# Reading an antibody interface with TusB

The target is the sulfur relay protein TusB from Endozoicomonas.

Target sequence: MATLHTVNKTGQPLELCLRALNAGDNVLLLEEGVYALYEASDVLSDLLKHVAVYVLEADVLARGMTNRDNLDIGMVDYQGFVELTEANDKVVSWF

Starting antibody Fv, numbered sequentially along each chain: VH: QVQLVQSGAEVKKPGASVKVSCKAFGYSFTLRFMHWVRQAPGQGLEWVGWINPKSGGTNYAQKFQGRVTMTRDTSISTAYMELSRLRSDDTAVYYCARRGNTPQSFLIWGQGTMVTVSS VL: DIQMTQSPSSVSASVGDRVTIACRASESISSYLNWYQQRPGKAPQLLIYAASNLQSGVPSRFSGSGSGTDFTLTINSLQPEDFATYYCQQYDDLPYTFGGGTKLEIK

This is the structural model for those sequences.
Amino acid sequence: MATLHTVNKTGQPLELCLRALNAGDNVLLLEEGVYALYEASDVLSDLLKHVAVYVLEADVLARGMTNRDNLDIGMVDYQGFVELTEANDKVVSWF
Amino acid sequence: QVQLVQSGAEVKKPGASVKVSCKAFGYSFTLRFMHWVRQAPGQGLEWVGWINPKSGGTNYAQKFQGRVTMTRDTSISTAYMELSRLRSDDTAVYYCARRGNTPQSFLIWGQGTMVTVSS
Amino acid sequence: DIQMTQSPSSVSASVGDRVTIACRASESISSYLNWYQQRPGKAPQLLIYAASNLQSGVPSRFSGSGSGTDFTLTINSLQPEDFATYYCQQYDDLPYTFGGGTKLEIK
């Protein structure tokens, strides 16, 4: 059973998400959660050792950001977001 | 079906360069890093480096720094590894590999490209 | 670089035997260790990730254990298709490094 965790903010929502992860889960950063690429790069690097991590490309581009630390994070468009949702048994949002 | 298909075997002389290609099928090419791993005949596996196909960013094992260049062409979903100033101990099978959904494990491998360096 | 030491370098066994392969890291890698099987002339195939998690489609006779510096791969009730070379690989820190391999041969 796989859960897609969507994370809308850094800080506590991200921290709570990390405590809830199970093997095989997926994390999608969106809205202000994409700031983790800059603010929590070391946390994301460790997270990638456990689960697949994605960011919504539209939210990254809207904030003028890049994957500057070259993390193995999948950048997905809205179609990719739909596909992630369909590939998981349930979705949990952290905001 | 996710698949990595590599270019054919190469024979080179010492001092030359070789460029190996790895074409990706069945997934969005820029979604995941592409890794390169080599294996000398009768020997173990050695990680060469990775390329981020989205940005073009790379990371090379120190042993190869200055001799390896990894590139990609996103329009044809293809990654490349070029190794210059070849030596006889560069003779190996060169694999491209990609992670699956599980963390940092090489689930998807190309078939390998034999590069032979001999005088 | 993190050195990965495998032992034994080869093992001779019969179908039905239980085989254990060891892998030691030069420093703690937590549980960030993979096991691969490689048949002659083929690319490696992932068996176990994160020290103990069986990859989908891999038979349950394979198991992994360990954390820190000492890890084992165990094959229960060896089958003919299991005669291959096995590699451990750490992914705690770059460069990723592999053990020297353990060749499993039929007795």

Every structure and every change in binding here is a computational prediction, unconfirmed by measurement.

## Heavy-chain CDR-H1 and its neighbours

Is the candidate with heavy-chain R32→H and N101→G predicted to be a better binder than the start, our first baseline?

Result: No, it is predicted to be far worse. Heavy-chain R32 lies against target Y54 and hydrogen-bonds to it, whereas histidine finds no lasting partner. The glycine gains a backbone bond to target A52, but heavy-chain S55 lets go of target N70, and heavy-chain P103 leaves target K49 and H50. These losses probably outweigh the gain.

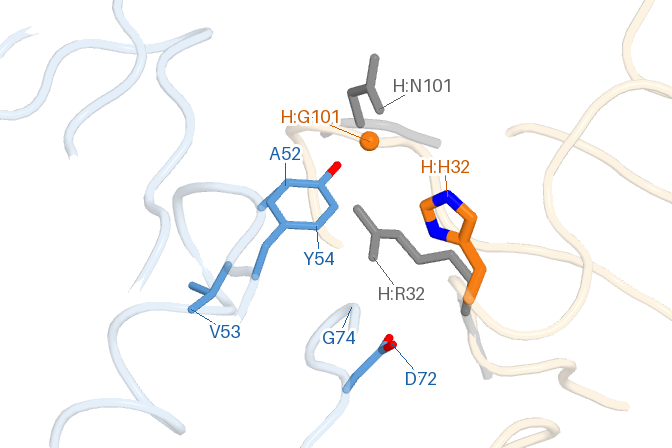
Heavy-chain R32→H and N101→G near target A52, Y54 and D72, with old side chains gray, new ones orange and target residues blue. Dashes in these pictures mark polar contacts in a single prediction; some don't hold up in repeat predictions, and the text doesn't count them.

What is the expected effect of heavy-chain F33→L with N101→G?

Result: Binding is expected to diminish greatly. In the baseline, the phenylalanine rests on target N70, L71 and D72, and its backbone bonds to D72. The candidate cannot be placed reliably on TusB, so there are no new contacts to explain the drop.

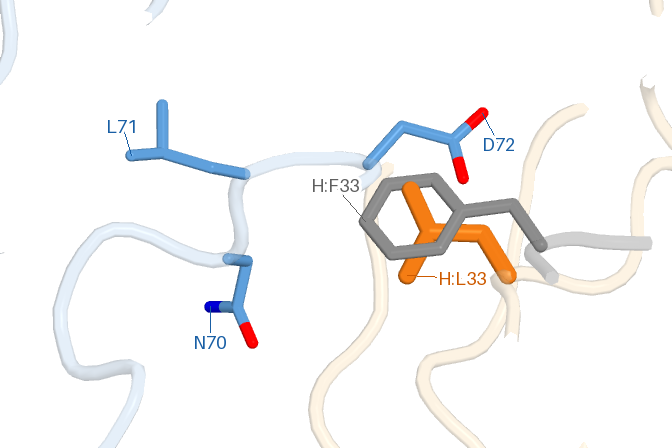
Heavy-chain F33→L beside target N70, L71 and D72.

Should heavy-chain L31→G, R32→H, F33→L and G57→E together enhance or reduce affinity?

Result: They are expected to enhance it, and this candidate becomes the baseline. Position 31 trades leucine's packing on target Y54 and G74 for a backbone-to-backbone hydrogen bond with target M75, perhaps because glycine allows a close approach. The histidine settles on target G74, the new leucine meets target D72, and the glutamate reaches far enough to hydrogen-bond to target N70.

Elsewhere, heavy-chain H35 bonds to target D72, and heavy-chain R99 packs against target L48 and bonds to its backbone. Heavy-chain K54 loses its salt bridge to target E57, and heavy-chain S55 its bond to target N70. Notice that R32→H and F33→L each appeared in a losing candidate: their value seems to depend on their company.

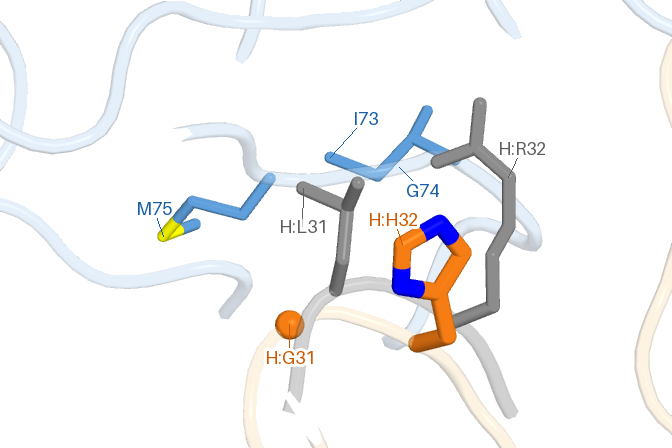
Heavy-chain L31→G and R32→H near target I73, G74 and M75, with the old binder laid onto the new pose.

Would heavy-chain L33→D with light-chain N53→T tighten or loosen the grip?

Result: The predicted grip loosens sharply, and no dependable pose emerges. The light-chain asparagine only grazes target A23, while the heavy-chain leucine sits against target D72. Aspartate there could bring negative charges together, a plausible cause that this pair does not isolate.

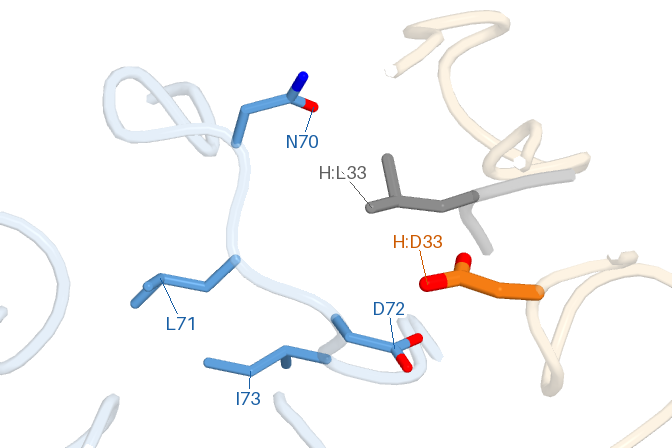
Heavy-chain L33→D beside target N70, L71, D72 and I73.

Does the candidate with heavy-chain G31→L, H32→L, E57→K and Q104→Y bind more poorly or more strongly than the baseline?

Result: It is predicted to bind far more poorly. The mutations alter the residues that engage target M75, G74 and N70, along with a glutamine that skims target L48 and D72. Without a trustworthy pose, we cannot tell which change matters.

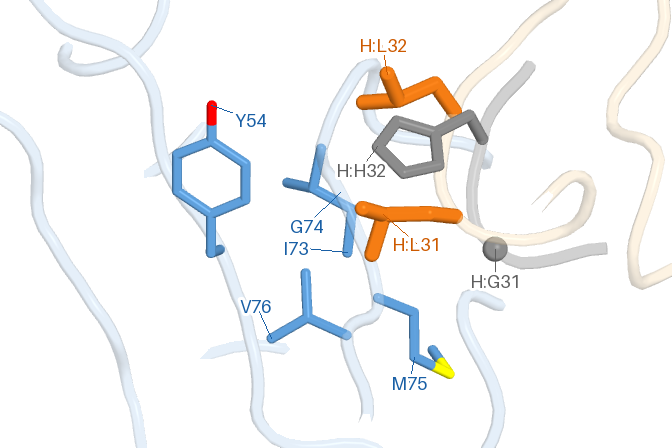
Heavy-chain G31→L and H32→L near target Y54, G74 and M75, with the candidate laid onto the baseline's pose.

## Heavy-chain CDR-H3 alongside CDR-H1

Do heavy-chain S28→F and P103→L make a better predicted binder?

Result: No, the prediction is worse. Phenylalanine packs against target E57 and M75, which serine scarcely reaches. However, leucine gives up proline's contact with target K49 and H50, and heavy-chain R99 loses its bond to the backbone of target V51. Proline's rigid ring may help hold this loop in shape.

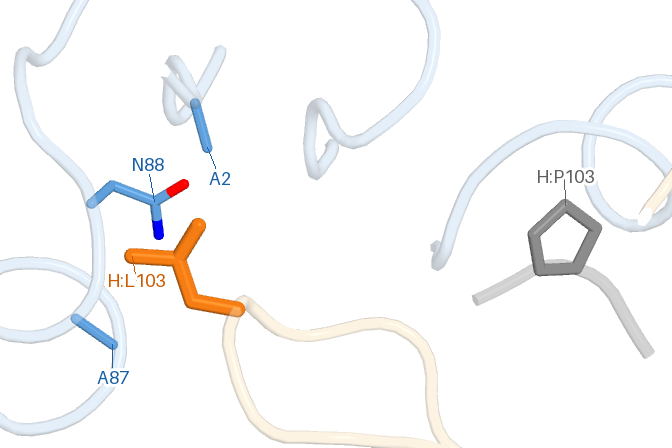
Heavy-chain P103→L near target A2, A87 and N88, with the old binder laid onto the new pose.

What effect should we expect from heavy-chain L33→V, R99→F, G100→F and P103→A?

Result: Expected binding falls steeply, and the antibody shifts. The arginine donates hydrogen bonds to the backbone of target L48, V51 and D72, which a phenylalanine side chain cannot do. Valine hardly reaches target D72, and alanine leaves target K49 and H50. Heavy-chain F100 now packs against target D72 and the heavy-chain K54 salt bridge returns, apparently without compensating.

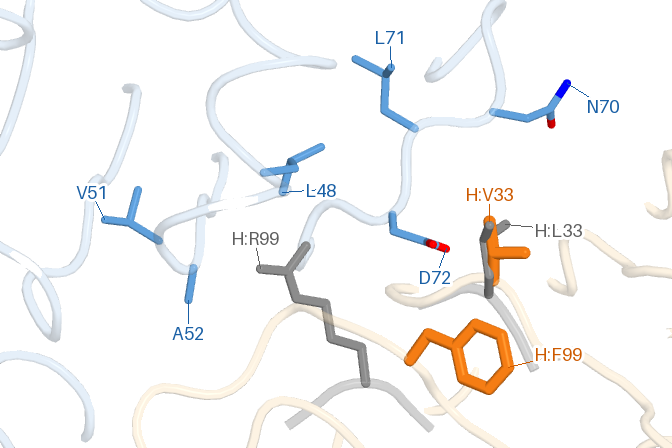
Heavy-chain R99→F and L33→V among target L48, V51, N70 and D72.

Are heavy-chain G31→V and R99→L affinity-enhancing or affinity-reducing?

Result: They are expected to be strongly reducing. Valine lies against target G74 and M75, and leucine against target D72, but the hydrogen bonds from both positions to the target backbone vanish. The pose moves, and heavy-chain H32 leaves target G74. Greasy contact seems a poor substitute for those bonds.

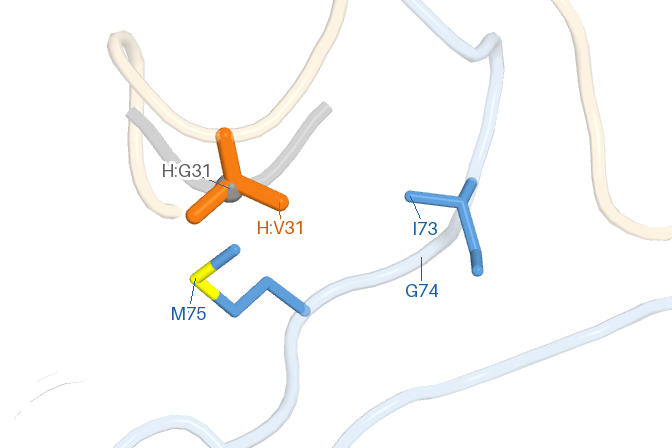
Heavy-chain G31→V beside target I73, G74 and M75.

Would heavy-chain G31→L, L33→F, N101→D and Q104→D tighten or loosen the hold on TusB?

Result: The modelled hold loosens greatly. Leucine covers target G74, M75 and V76 but loses the M75 backbone bond, while phenylalanine spreads over target N70 to D72. Heavy-chain position 101 swaps a bond to target Y54 for a backbone bond to target A52.

In this pose, heavy-chain D104 sits near the like charge of target D72. Heavy-chain H32, H35 and N52 also lose their respective contacts with target G74, D72 and N70, so we cannot single out a cause.

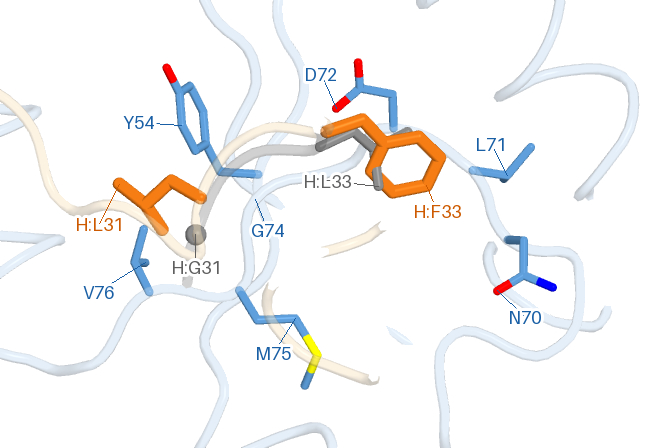
Heavy-chain G31→L and L33→F near target N70, D72, G74 and M75, with the old binder laid onto the new pose.

Is binding poorer or stronger with heavy-chain G31→Y and Q104→Y?

Result: Predicted binding is much poorer. Heavy-chain Y31 reaches target V60, L61 and M75, bonding to the backbone of target M65 instead of M75. Heavy-chain Y104 presses on target L48, K49 and D72, where glutamine made little contact. Meanwhile heavy-chain R99 loses its bonds to target L48 and V51, suggesting that the added bulk displaces more useful interactions.

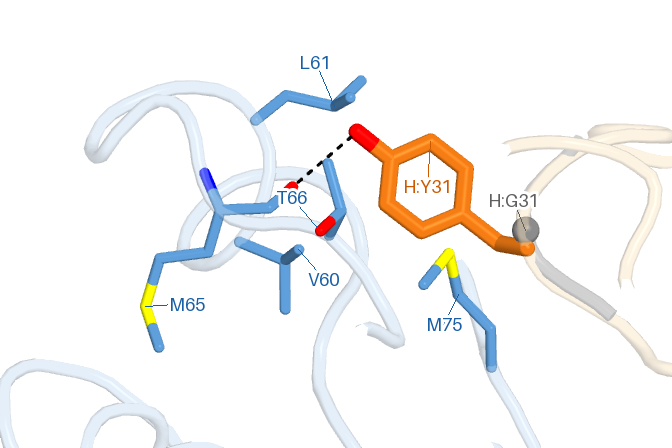
Heavy-chain G31→Y among target V60, L61, M65 and M75, with the old binder laid onto the new pose.

## The light chain and the heavy-chain loops

Should heavy-chain N101→G with light-chain Y96→W count as a downgrade or an upgrade?

Result: It is a predicted upgrade, and both mutations join the baseline. Glycine gives up asparagine's hydrogen bond to target Y54, and tryptophan, like tyrosine, only brushes target D72. Packing on target L48 passes from heavy-chain R99 to heavy-chain Q104. These contacts do not explain the gain.

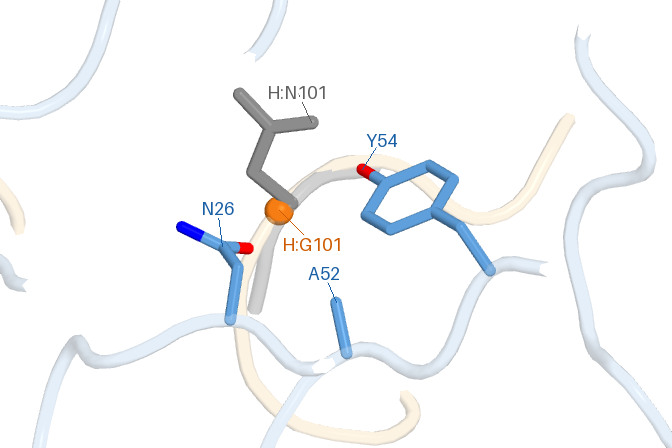
Heavy-chain N101→G near target N26, A52 and Y54.

Is the candidate with heavy-chain F29→L and light-chain S30→D predicted to be the better binder?

Result: No, it is predicted to be comparable, and the baseline stays. Neither position holds the target before or after. Heavy-chain Q104 slips off target L48 at little apparent cost.

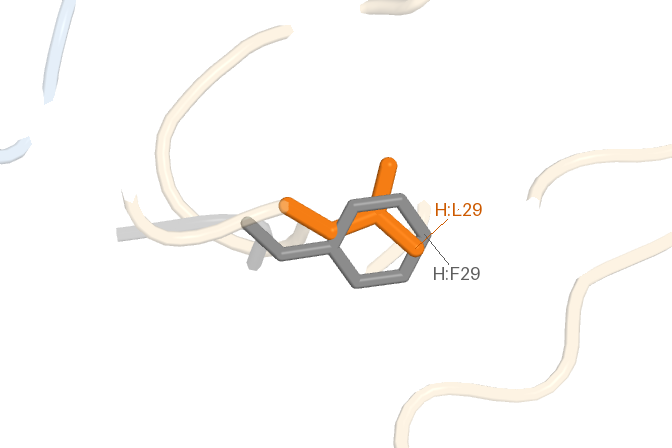
Heavy-chain F29→L, with no target residue close enough to draw.

What should heavy-chain G31→L, H32→L and L33→F, together with light-chain Y32→F, do to binding?

Result: They are expected to diminish it greatly. Heavy-chain L31 keeps the backbone bond to target M75 this time, and heavy-chain F33 covers target N70 to D72, but heavy-chain L32 scarcely meets target G74. The light-chain ring stays on target K49 and H50, without the hydroxyl that bonded to H50.

Heavy-chain R99 exchanges its bonds to target L48 and V51 for a salt bridge with target D72, and heavy-chain N52 releases target N70. Again, the lost hydrogen bonds may matter more than the new contacts.

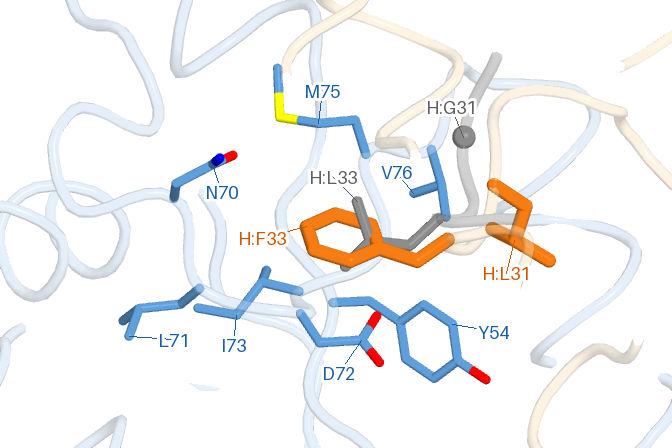
Heavy-chain G31→L and L33→F near target Y54, N70, D72 and M75, with the old binder laid onto the new pose.

Would heavy-chain L33→K and T102→V tighten or loosen the grip?

Result: The computed grip is far looser, with no reliable placement. In the baseline, the leucine touches target D72 and the threonine target V51. Lysine might seem a natural partner for aspartate, but burying a charge is costly, and valine removes a hydroxyl. Either could be responsible.

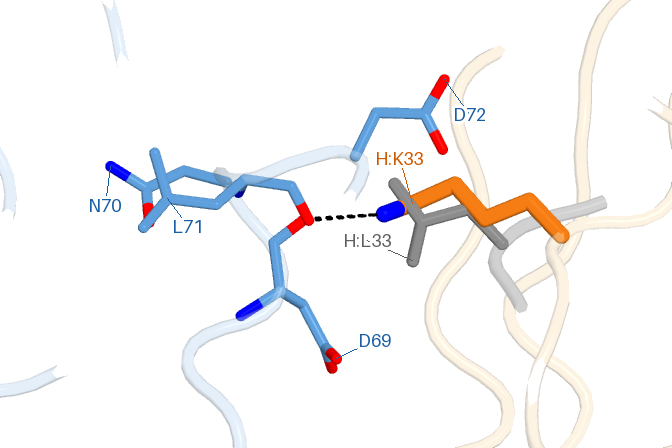
Heavy-chain L33→K beside target D69, N70, L71 and D72.

Do heavy-chain F29→L and Q104→D leave the antibody binding more poorly or more strongly?

Result: It is predicted to bind more strongly, and this becomes the baseline. Neither new residue contacts TusB steadily, and glutamine's packing on target L48 is gone. Instead, heavy-chain T102 gains a hydrogen bond to the backbone of target G24 and uses its own backbone to bond to target N26.

The benefit therefore looks indirect, perhaps through loop shape. F29→L was earlier part of a neutral pair, which points toward Q104→D without isolating it.

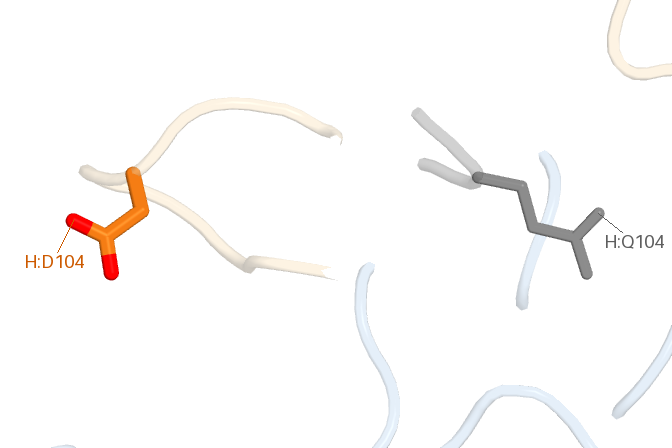
Heavy-chain Q104→D, with the old binder laid onto the new pose and no target residue close enough to draw.

Should heavy-chain H32→V and G101→L, with light-chain Y32→K and Y49→H, enhance or reduce affinity?

Result: A large reduction is expected. Lysine loses the tyrosine's bond to target H50, and histidine loses the contacts with target A23 and G24. Valine rests on target G74 and M75, while leucine makes only glancing contact. The antibody shifts, gaining bonds to target N67 but losing those to the backbone of target M75, L48 and V51, so the damage appears widespread.

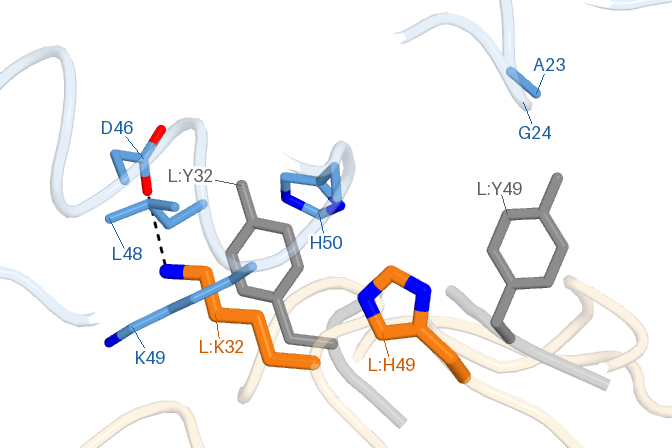
Light-chain Y32→K and Y49→H near target A23, G24, K49 and H50.

Is the candidate with heavy-chain G31→L, H32→R, L33→F and R99→P a downgrade or an upgrade?

Result: It is a large predicted downgrade. The starting residues return at positions 31 to 33 in a shifted pose, with arginine now forming a salt bridge to target D72. The backbone bond to target M75 disappears, and proline cannot replace arginine's bonds to target L48 and V51. Heavy-chain H35 and T102 also lose target D72 and G24, respectively.

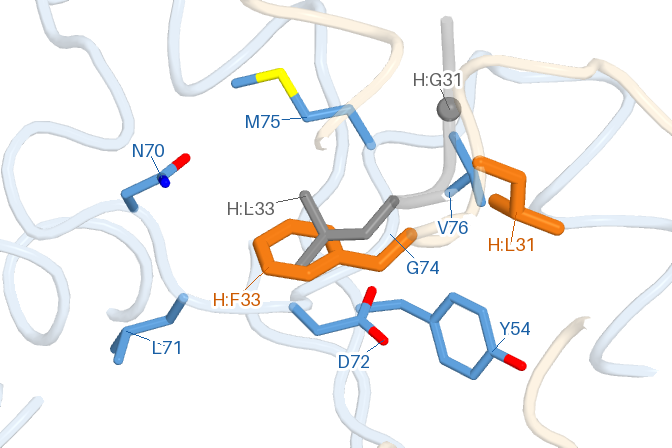
Heavy-chain G31→L and L33→F near target Y54, N70, D72 and G74, with the old binder laid onto the new pose.

Are heavy-chain G100→A and light-chain Y91→P predicted to give the better binder?

Result: No, predicted binding is about the same, and neither is kept. Alanine, like glycine, only skims target A52 and Y54. Proline gives up tyrosine's packing and hydrogen bond at target K49, and light-chain Y32 loses its bond to target H50. New packing may compensate: heavy-chain P103 meets target A87, while light-chain Y49 and D92 settle against target G24 and K49.

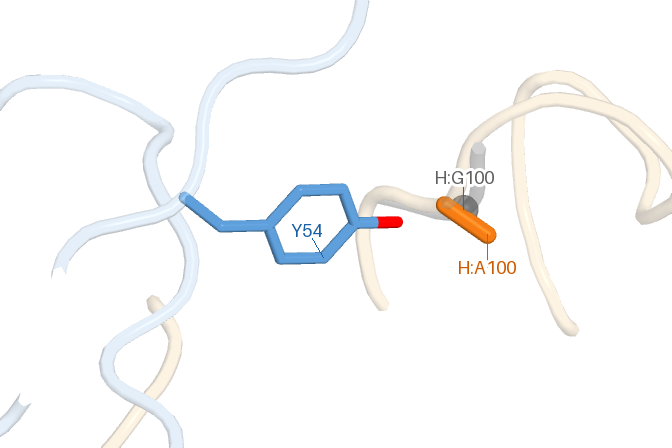
Heavy-chain G100→A beside target Y54.

## The whole interface

The best design carries heavy-chain F29→L, L31→G, R32→H, F33→L, G57→E, N101→G and Q104→D, plus light-chain Y96→W. It is predicted to bind far better than the start, with a confidently modelled interface.

Final sequence: VH: QVQLVQSGAEVKKPGASVKVSCKAFGYSLTGHLMHWVRQAPGQGLEWVGWINPKSGETNYAQKFQGRVTMTRDTSISTAYMELSRLRSDDTAVYYCARRGGTPDSFLIWGQGTMVTVSS VL: DIQMTQSPSSVSASVGDRVTIACRASESISSYLNWYQQRPGKAPQLLIYAASNLQSGVPSRFSGSGSGTDFTLTINSLQPEDFATYYCQQYDDLPWTFGGGTKLEIK

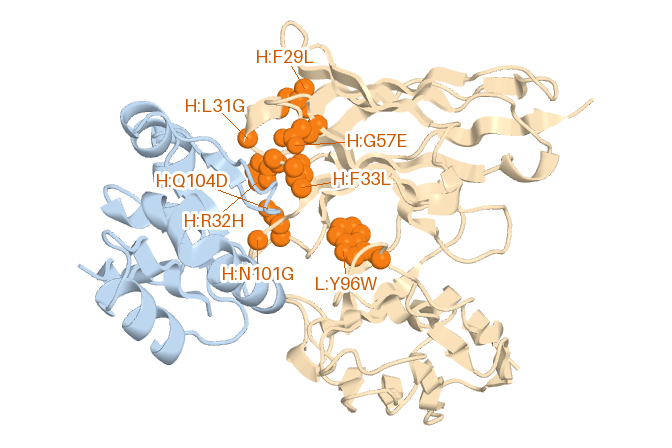
The final complex, with the target pale blue, the binder pale orange and side chains that differ from the start as orange spheres.

So what does TusB want from a binder? Because the mutations came in groups, our answers for single positions are inferences. The predictions favor hydrogen bonds to the target's backbone: heavy-chain G31 to target M75, the long donor side chain of heavy-chain R99 to target L48 and V51, and the hydroxyls of heavy-chain T102 and light-chain Y49 to target G24.

Along target N70 to G74, they favor packing by heavy-chain H32, L33 and W50, with polar partners at heavy-chain H35, N52 and E57. At target K49 and H50, the favored design keeps an aromatic ring and hydroxyl at light-chain Y32 and a negative charge at light-chain D92. Light-chain Y91 appears more replaceable.

In this setting, the predictions argue against bulk at heavy-chain 31, either charge at heavy-chain 33, and nonpolar replacements for heavy-chain R99. Above all, they disfavor extra packing or salt bridges that come at the expense of bonds to the target's backbone.